# An antibody Fv against a Bacillota divergent AAA domain protein

## The starting design

The starting design was an antibody Fv modelled against a divergent AAA domain protein from Bacillota, possibly a single domain of it.

Target: MLRFENQNIEFKQEYMSDIQKEVMAFANAQGGTVLIGVRKDGMVMGVENPDEVMLQVENYLKDSLALDIMPFVSIRMIEVEEKQVVEIEVSTWTNRPYYLREKGLKPSGVYIRKGSSSQPMTDEGIYEMIVENSGKSFESS

Starting design: VH: EVQLQQSGAELVKAGASVKLSCPASGLTFTSNEAHWVKQRPEQGLEWIGRIDLFLRTTKFDPKFQGKATITADTSSNTAYLQLSSLTSEDTAVYYCARQENLPLFYWGQGTTLTVSS VL: DIQMTQSSSSFSVSLGDRVTITCKATEDISMKVAWYQQKPGSAPRLLISGAKYLHTGVPSRFSGSGSGKDYTLSITSLQTEDVATYYCQQYNSDPWTFGGGTKLEIK

Computed backbone of the complex, before any changes:
Amino acid sequence: MLRFENQNIEFKQEYMSDIQKEVMAFANAQGGTVLIGVRKDGMVMGVENPDEVMLQVENYLKDSLALDIMPFVSIRMIEVEEKQVVEIEVSTWTNRPYYLREKGLKPSGVYIRKGSSSQPMTDEGIYEMIVENSGKSFESS
Amino acid sequence: EVQLQQSGAELVKAGASVKLSCPASGLTFTSNEAHWVKQRPEQGLEWIGRIDLFLRTTKFDPKFQGKATITADTSSNTAYLQLSSLTSEDTAVYYCARQENLPLFYWGQGTTLTVSS
Amino acid sequence: DIQMTQSSSSFSVSLGDRVTITCKATEDISMKVAWYQQKPGSAPRLLISGAKYLHTGVPSRFSGSGSGKDYTLSITSLQTEDVATYYCQQYNSDPWTFGGGTKLEIK
């Protein structure tokens, strides 16, 4: 039994259509990991068809998220307590905010990780992140 | 400041075992994974495997099954690589690495292992 | 296992040259390619992830491209500090695998 969700770890019992919000929220914050096959209380349930779940996650993220997130997402099958769990590891990049294609760049479409939960970003936060992302230059070494 | 301070060089007889350590400092977390990479003299890089320090799960390249064991001490934020039944093929530099972004951003300085007959 | 092949083990180059290093995977790796620079006596340094995304502090003369199975690292206007060995690496599937390396040498 795993014990801890935190600012960098999210448990999902099964593949669900809200997975892209969690992935996006991590990508817009400091990265993190989603484990599919784990209950919120940390009980490891596993997934029945891990290869199918991995493909579904990959396709759904590609279709539902704007900005190219996939190079910064690792989708794996891992074994935890002799059960197969799908792990989605999400890293951060300067090319953000990521957002839901169907919603756009507004609070209903942009999520960020705060504490152990994923929350809509404010209009001000979205604007600040867009400005921060533009005009960036590399320093000479 | 993130630092991976690997244990010092080892000279070990063939047939013995060795355990290398990689304590990390300065990591506030985006990843719980520690990786080990082998580099033989004048050769390329080989991924040995990884451990998730949170889950304690491991994954290895099949070539290292039975040769390598990866463990961790979460309280000291330290990963370990143990190599058994050493041969001259095990003479190499061993790097530990940790993720900030995919894939491996933070690297230790390497530990040189020399296996003598 | 996914094999990563760098077709050239070394290049003789001149300062200011444009250098292109290639890496071929045995199967589609969906842009999950990293490039590392390694100088003698030092650990590898991550330059690029996601085939084309430069990490902070990496000079803009480095660039990456490719898709599917075929990927390249380009260095424009080669500098003396770019003399090193360069490795590609896939992180699409376990086990993670590196290319054999390409060493740049000044003529």

Numbering runs sequentially along each chain. All structures were computed, and every verdict on binding is a prediction from a modelled interface, not a measurement.

VH E33 formed a salt bridge with target R76, which VH R50 also touched, while VH E33 and D52 lay near target carboxylates. VH F54 and L55 covered target L2, I9 and L35. In CDR-H3, VH N101 hydrogen-bonded to target T92, and VH L102 lay across target F72, V73 and S74. VL Y53 and H55 met target W93, and VL K32 and Y91 hydrogen-bonded to the backbone of target V73 and P71, respectively.

## Around target R76 and the T92 loop

The first mutant combined VH R50W, VH N101L and VL K32V, and predicted affinity decreased sharply. No reliable pose emerged. The swaps removed two hydrogen-bonding side chains and put a bulky indole beside target R76, but their effects could not be separated.

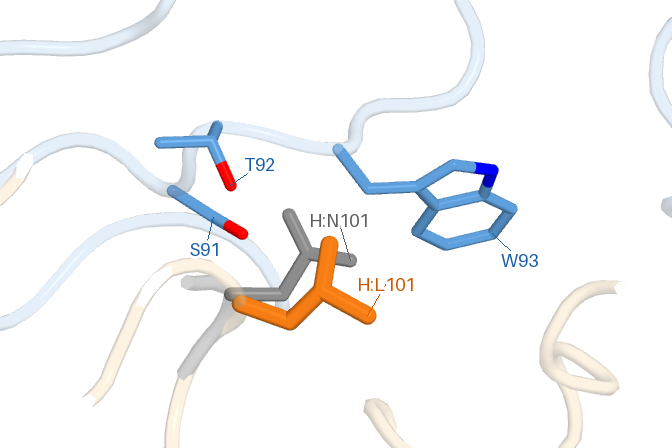
VH N101L near target S91, T92 and W93, with the old side chain gray, the new one orange and target residues blue. Only one of the repeated predictions is pictured each time, with dashes for its possible hydrogen bonds; some don't hold up in repeat predictions, and the text doesn't count them.

VH R50P alone gave a large predicted gain and became the running best. The arginine had pressed against target R76, placing two positive charges together, whereas proline only grazed it. Relief of that repulsion probably helped. The Fv shifted: VH L55 traded target L2 for I9, VH T57 reached target I78, and VH K59 hydrogen-bonded to the backbone of target M77.

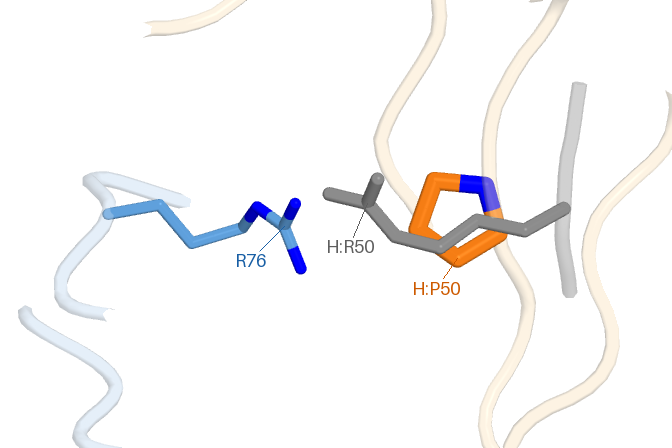
VH R50P beside target R76.

## The VL and CDR-H1 flanks

With VL Y53K, the design was expected to be a weaker binder than the running best. This CDR-L2 tyrosine had hydrogen-bonded to target D68 and rested against target P71, F72 and W93. Lysine kept only F72, added a hydrogen bond to target N95 and shifted the pose. A flexible, charged chain seems a poor substitute for a ring on this aromatic patch.

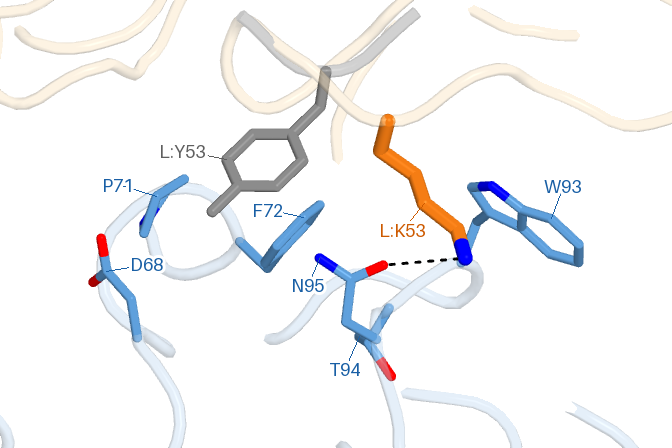
VL Y53K with target D68, P71, F72, W93 and N95.

VH N32R with VL D94Q and P95I was inferior by the score. VH R32 reached target I9, T33 and E87, where asparagine had made no lasting contact. In CDR-L3, however, VL Q94 exchanged a salt bridge with target R76 for a hydrogen bond to the backbone of target M77, and position 95 stayed out of contact. The lost charge pair may have outweighed the additions.

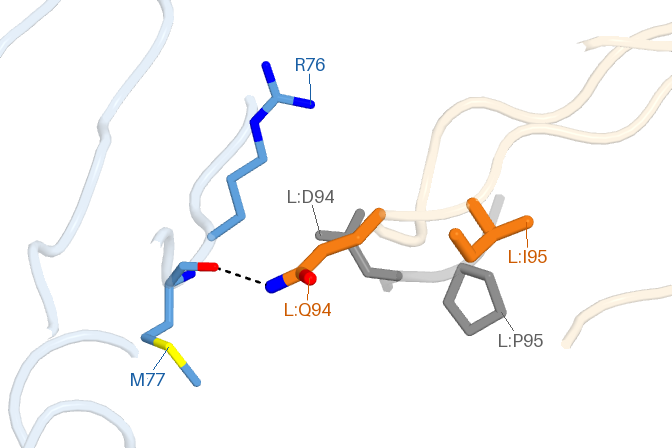
VL D94Q and P95I near target R76 and M77.

Predicted affinity increased with VH F29P, N32R and N101T, and all three were carried forward. VH R32 lay against target I9 and hydrogen-bonded to target T33 and the N8 backbone. VH T101 gave up a hydrogen bond to the target T92 backbone but touched target F72 and W93. VH P29 made no steady contact, though neighbouring VH T30 gained a hydrogen bond to the target Q30 backbone. No swap could be credited individually.

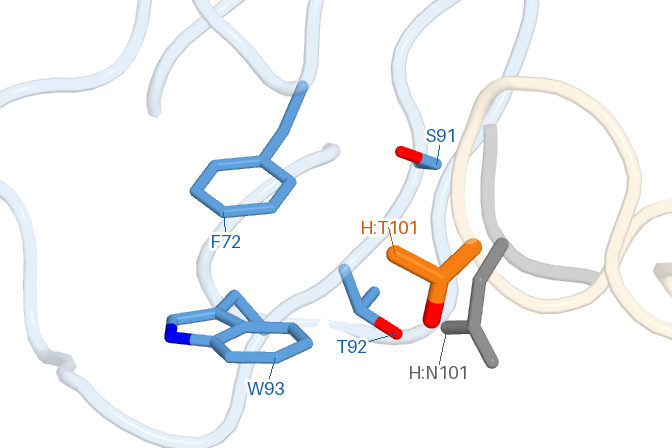
VH N101T among target F72, S91, T92 and W93.

## The stretch from target P71 to R76

The mutant carrying VH E33D, VH L102I and VL Y53D showed a large predicted loss. It could not be placed with confidence, so only the old contacts offer clues. The swaps shortened an acid paired with target R76, moved the branch point of a side chain nestled against target F72, and replaced a ring with a negative charge near target D68.

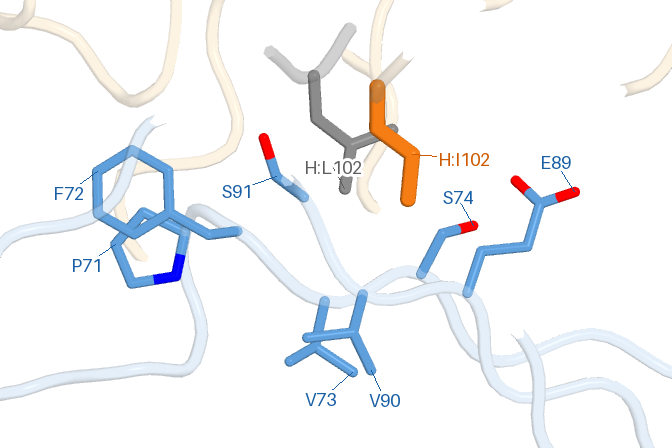
VH L102I with target F72, V73, S74 and S91.

VL Y91Q was expected to be a much weaker binder. The CDR-L3 tyrosine had leaned on target P71 and hydrogen-bonded to its backbone; with glutamine, the model found no dependable pose. Glutamine can donate a hydrogen bond too, so the ring's reach and rigidity probably mattered.

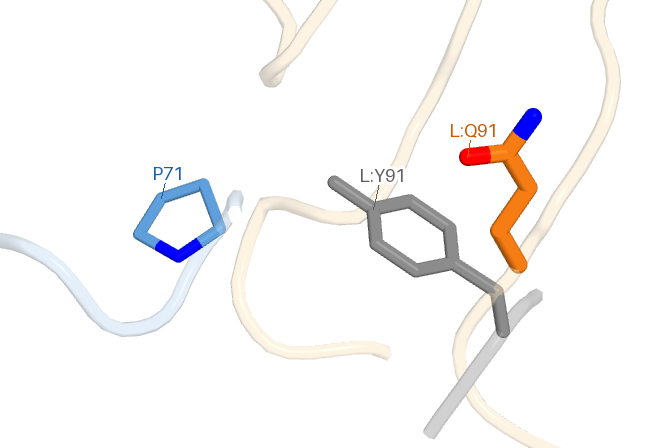
VL Y91Q beside target P71.

VL D94Q, this time alone, was far inferior by the score. Aspartate had formed a salt bridge with target R76, which the neutral amide hardly reached. The pose moved and VH T30 lost target Q30, although VH Q99 gained a hydrogen bond to target E89. This supported the lost charge pair as a cause of the earlier setback with this swap.

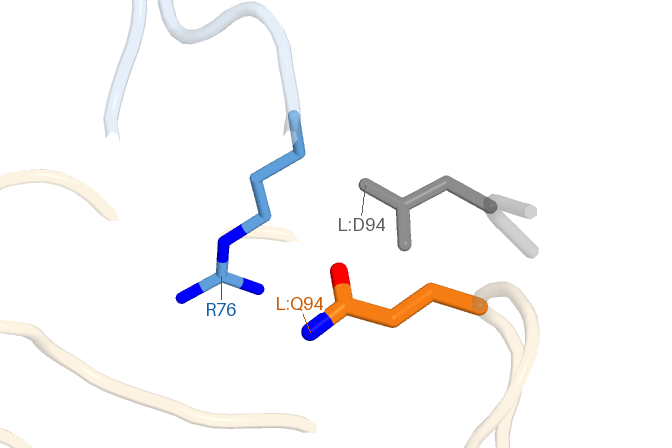
VL D94Q beside target R76.

## CDR-H2 and CDR-L2

Combining VH L55D with VL G50D and Y53F decreased predicted affinity steeply. No trustworthy pose was obtained. VH L55 had touched target I9, a nonpolar neighbour ill suited to a carboxylate, and VL G50 had just brushed target P71. Phenylalanine kept the ring at VL 53 but lacked the hydroxyl that had bonded to target D68. Any of these could have contributed.

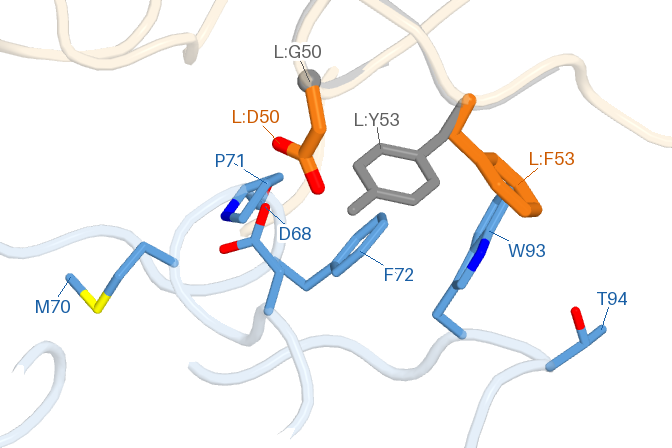
VL Y53F and G50D, laid onto the earlier design's pose, near target D68, P71, F72 and W93.

VH F54N with VL Y53F and W96Q brought a large predicted loss. The binding mode was again unresolved. VH F54 had lain against target R3 and I9, while VL W96 had only skirted target S74 and R76. Losing two aromatic side chains may have cost both interface contact and loop support. Since VL Y53F was never tested alone, its part remained uncertain.

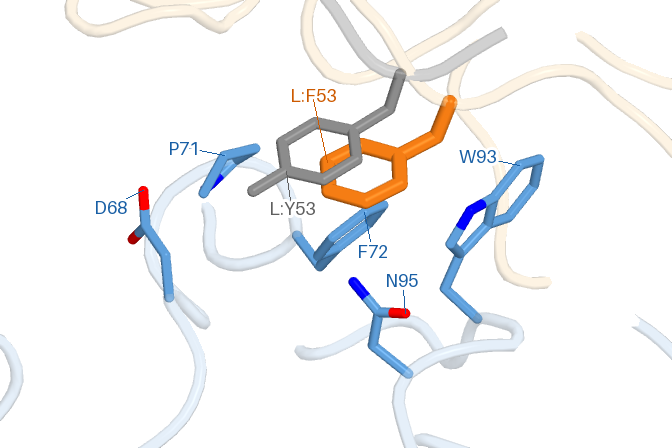
VL Y53F with target D68, P71, F72 and W93.

VH F54W, R56F and T101N together were superior by the score and became the running best. The larger VH W54 kept target I9 and met F4 in place of R3, while VH L55 added target R3 and F11. VH 56 made no lasting contact before or after. Restoring VH N101 recovered the hydrogen bond to the target T92 backbone; VH Q99 also bonded to target E89, and VH T30 left target Q30. Fuller coverage of the hydrophobic patch is a plausible explanation, though no swap was isolated.

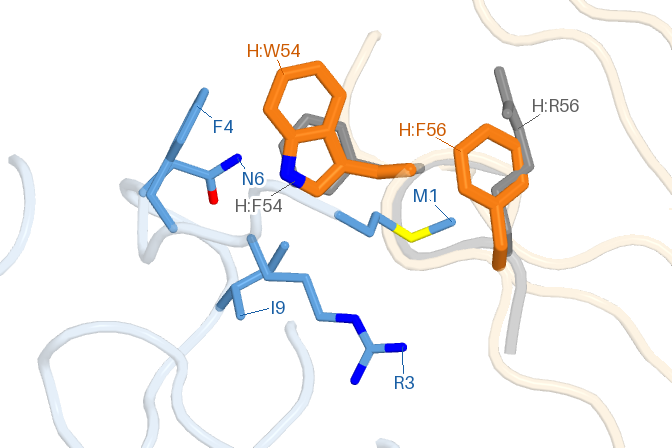
VH F54W and R56F near target R3, F4 and I9.

## CDR-H1, CDR-H3 and their neighbours

For VH R32Q, VH E100T and VL G50A, predicted affinity decreased greatly. The mutant had no convincing pose. All three original residues were marginal contacts in the running best: VH R32 with target G32, VH E100 with target S91 and T92, and VL G50 with target P71. The contacts do not explain so large a loss.

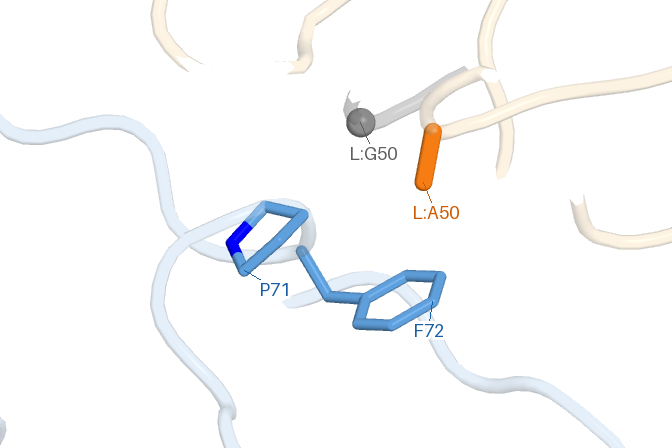
VL G50A near target P71 and F72.

VH E33D and W54F with VL D94S made what was expected to be a far weaker binder. VH D33 preserved the salt bridge to target R76, but VL S94 lost the other one. VH F54 touched target R3, I9 and F11, while VH L55 lost the latter two. The result fit the other swaps that removed the charge at VL 94, although the VH changes may have shared the blame.

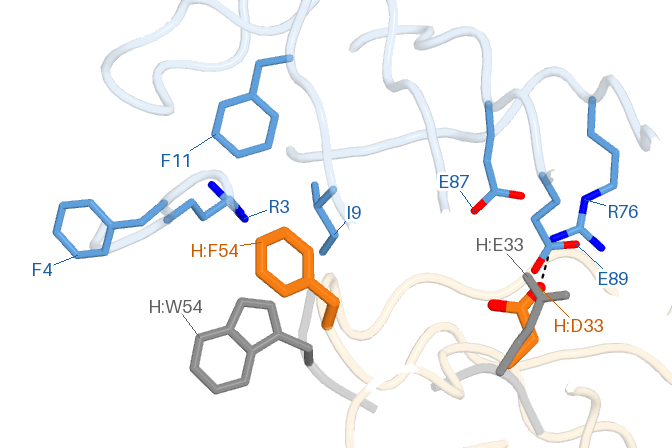
VH W54F and E33D with target F4, I9, F11, R76, E87 and E89.

VH L102G produced a large predicted loss. Leucine had covered target F72, V73, S74 and S91, with a backbone hydrogen bond to S91. Glycine retained only a faint touch on S91, and the shifted pose cost VH L55 and VL K32 contacts as well. The leucine appears to anchor CDR-H3, and glycine may also have loosened the loop.

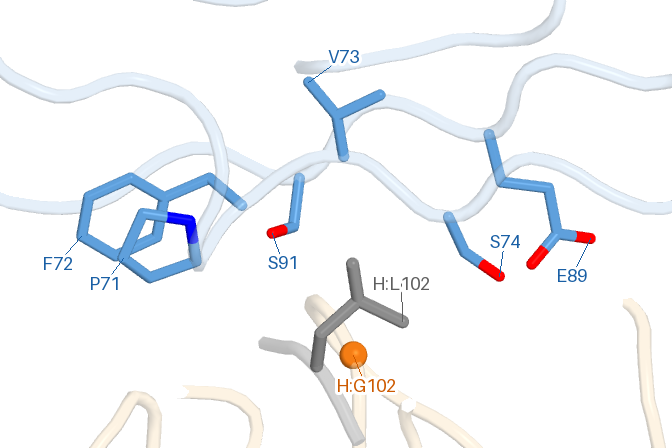
VH L102G with target F72, V73, S74 and S91.

## The interface as a whole

The best design carried VH F29P, N32R, R50P, F54W and R56F, with VL unchanged. It had a confidently modelled interface and was expected to be a much stronger binder than the start.

Final design: VH: EVQLQQSGAELVKAGASVKLSCPASGLTPTSREAHWVKQRPEQGLEWIGPIDLWLFTTKFDPKFQGKATITADTSSNTAYLQLSSLTSEDTAVYYCARQENLPLFYWGQGTTLTVSS VL: DIQMTQSSSSFSVSLGDRVTITCKATEDISMKVAWYQQKPGSAPRLLISGAKYLHTGVPSRFSGSGSGKDYTLSITSLQTEDVATYYCQQYNSDPWTFGGGTKLEIK

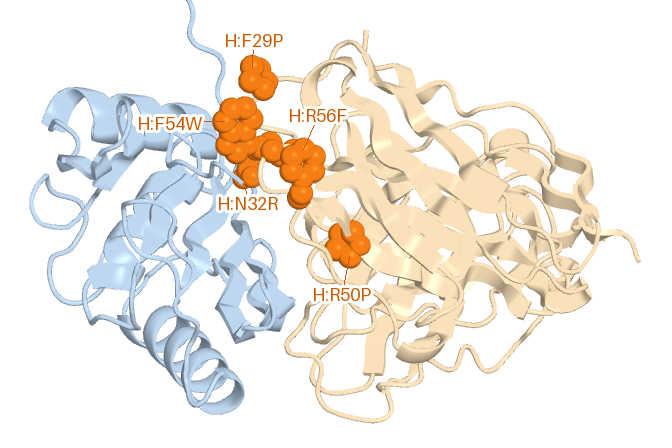
The final complex, with the target pale blue, the binder pale orange and side chains that differ from the start as orange spheres.

The predictions favor acidic partners for target R76, at VL 94 and VH 33, and no competing arginine at VH 50, where proline served well. Along target P71 to S74 and at W93, they favor leucine at VH 102 and tyrosines at VL 91 and 53. Less directly, they favor an aromatic at VH 54 and leucine at VH 55 over the target's F4, I9 and F11 patch.

The changes to avoid, on the evidence of single swaps, are neutralizing VL D94, stripping the side chain from VH L102, and replacing either tyrosine ring with a flexible polar chain. The combined mutants also counsel against polar residues at VH 54 and 55.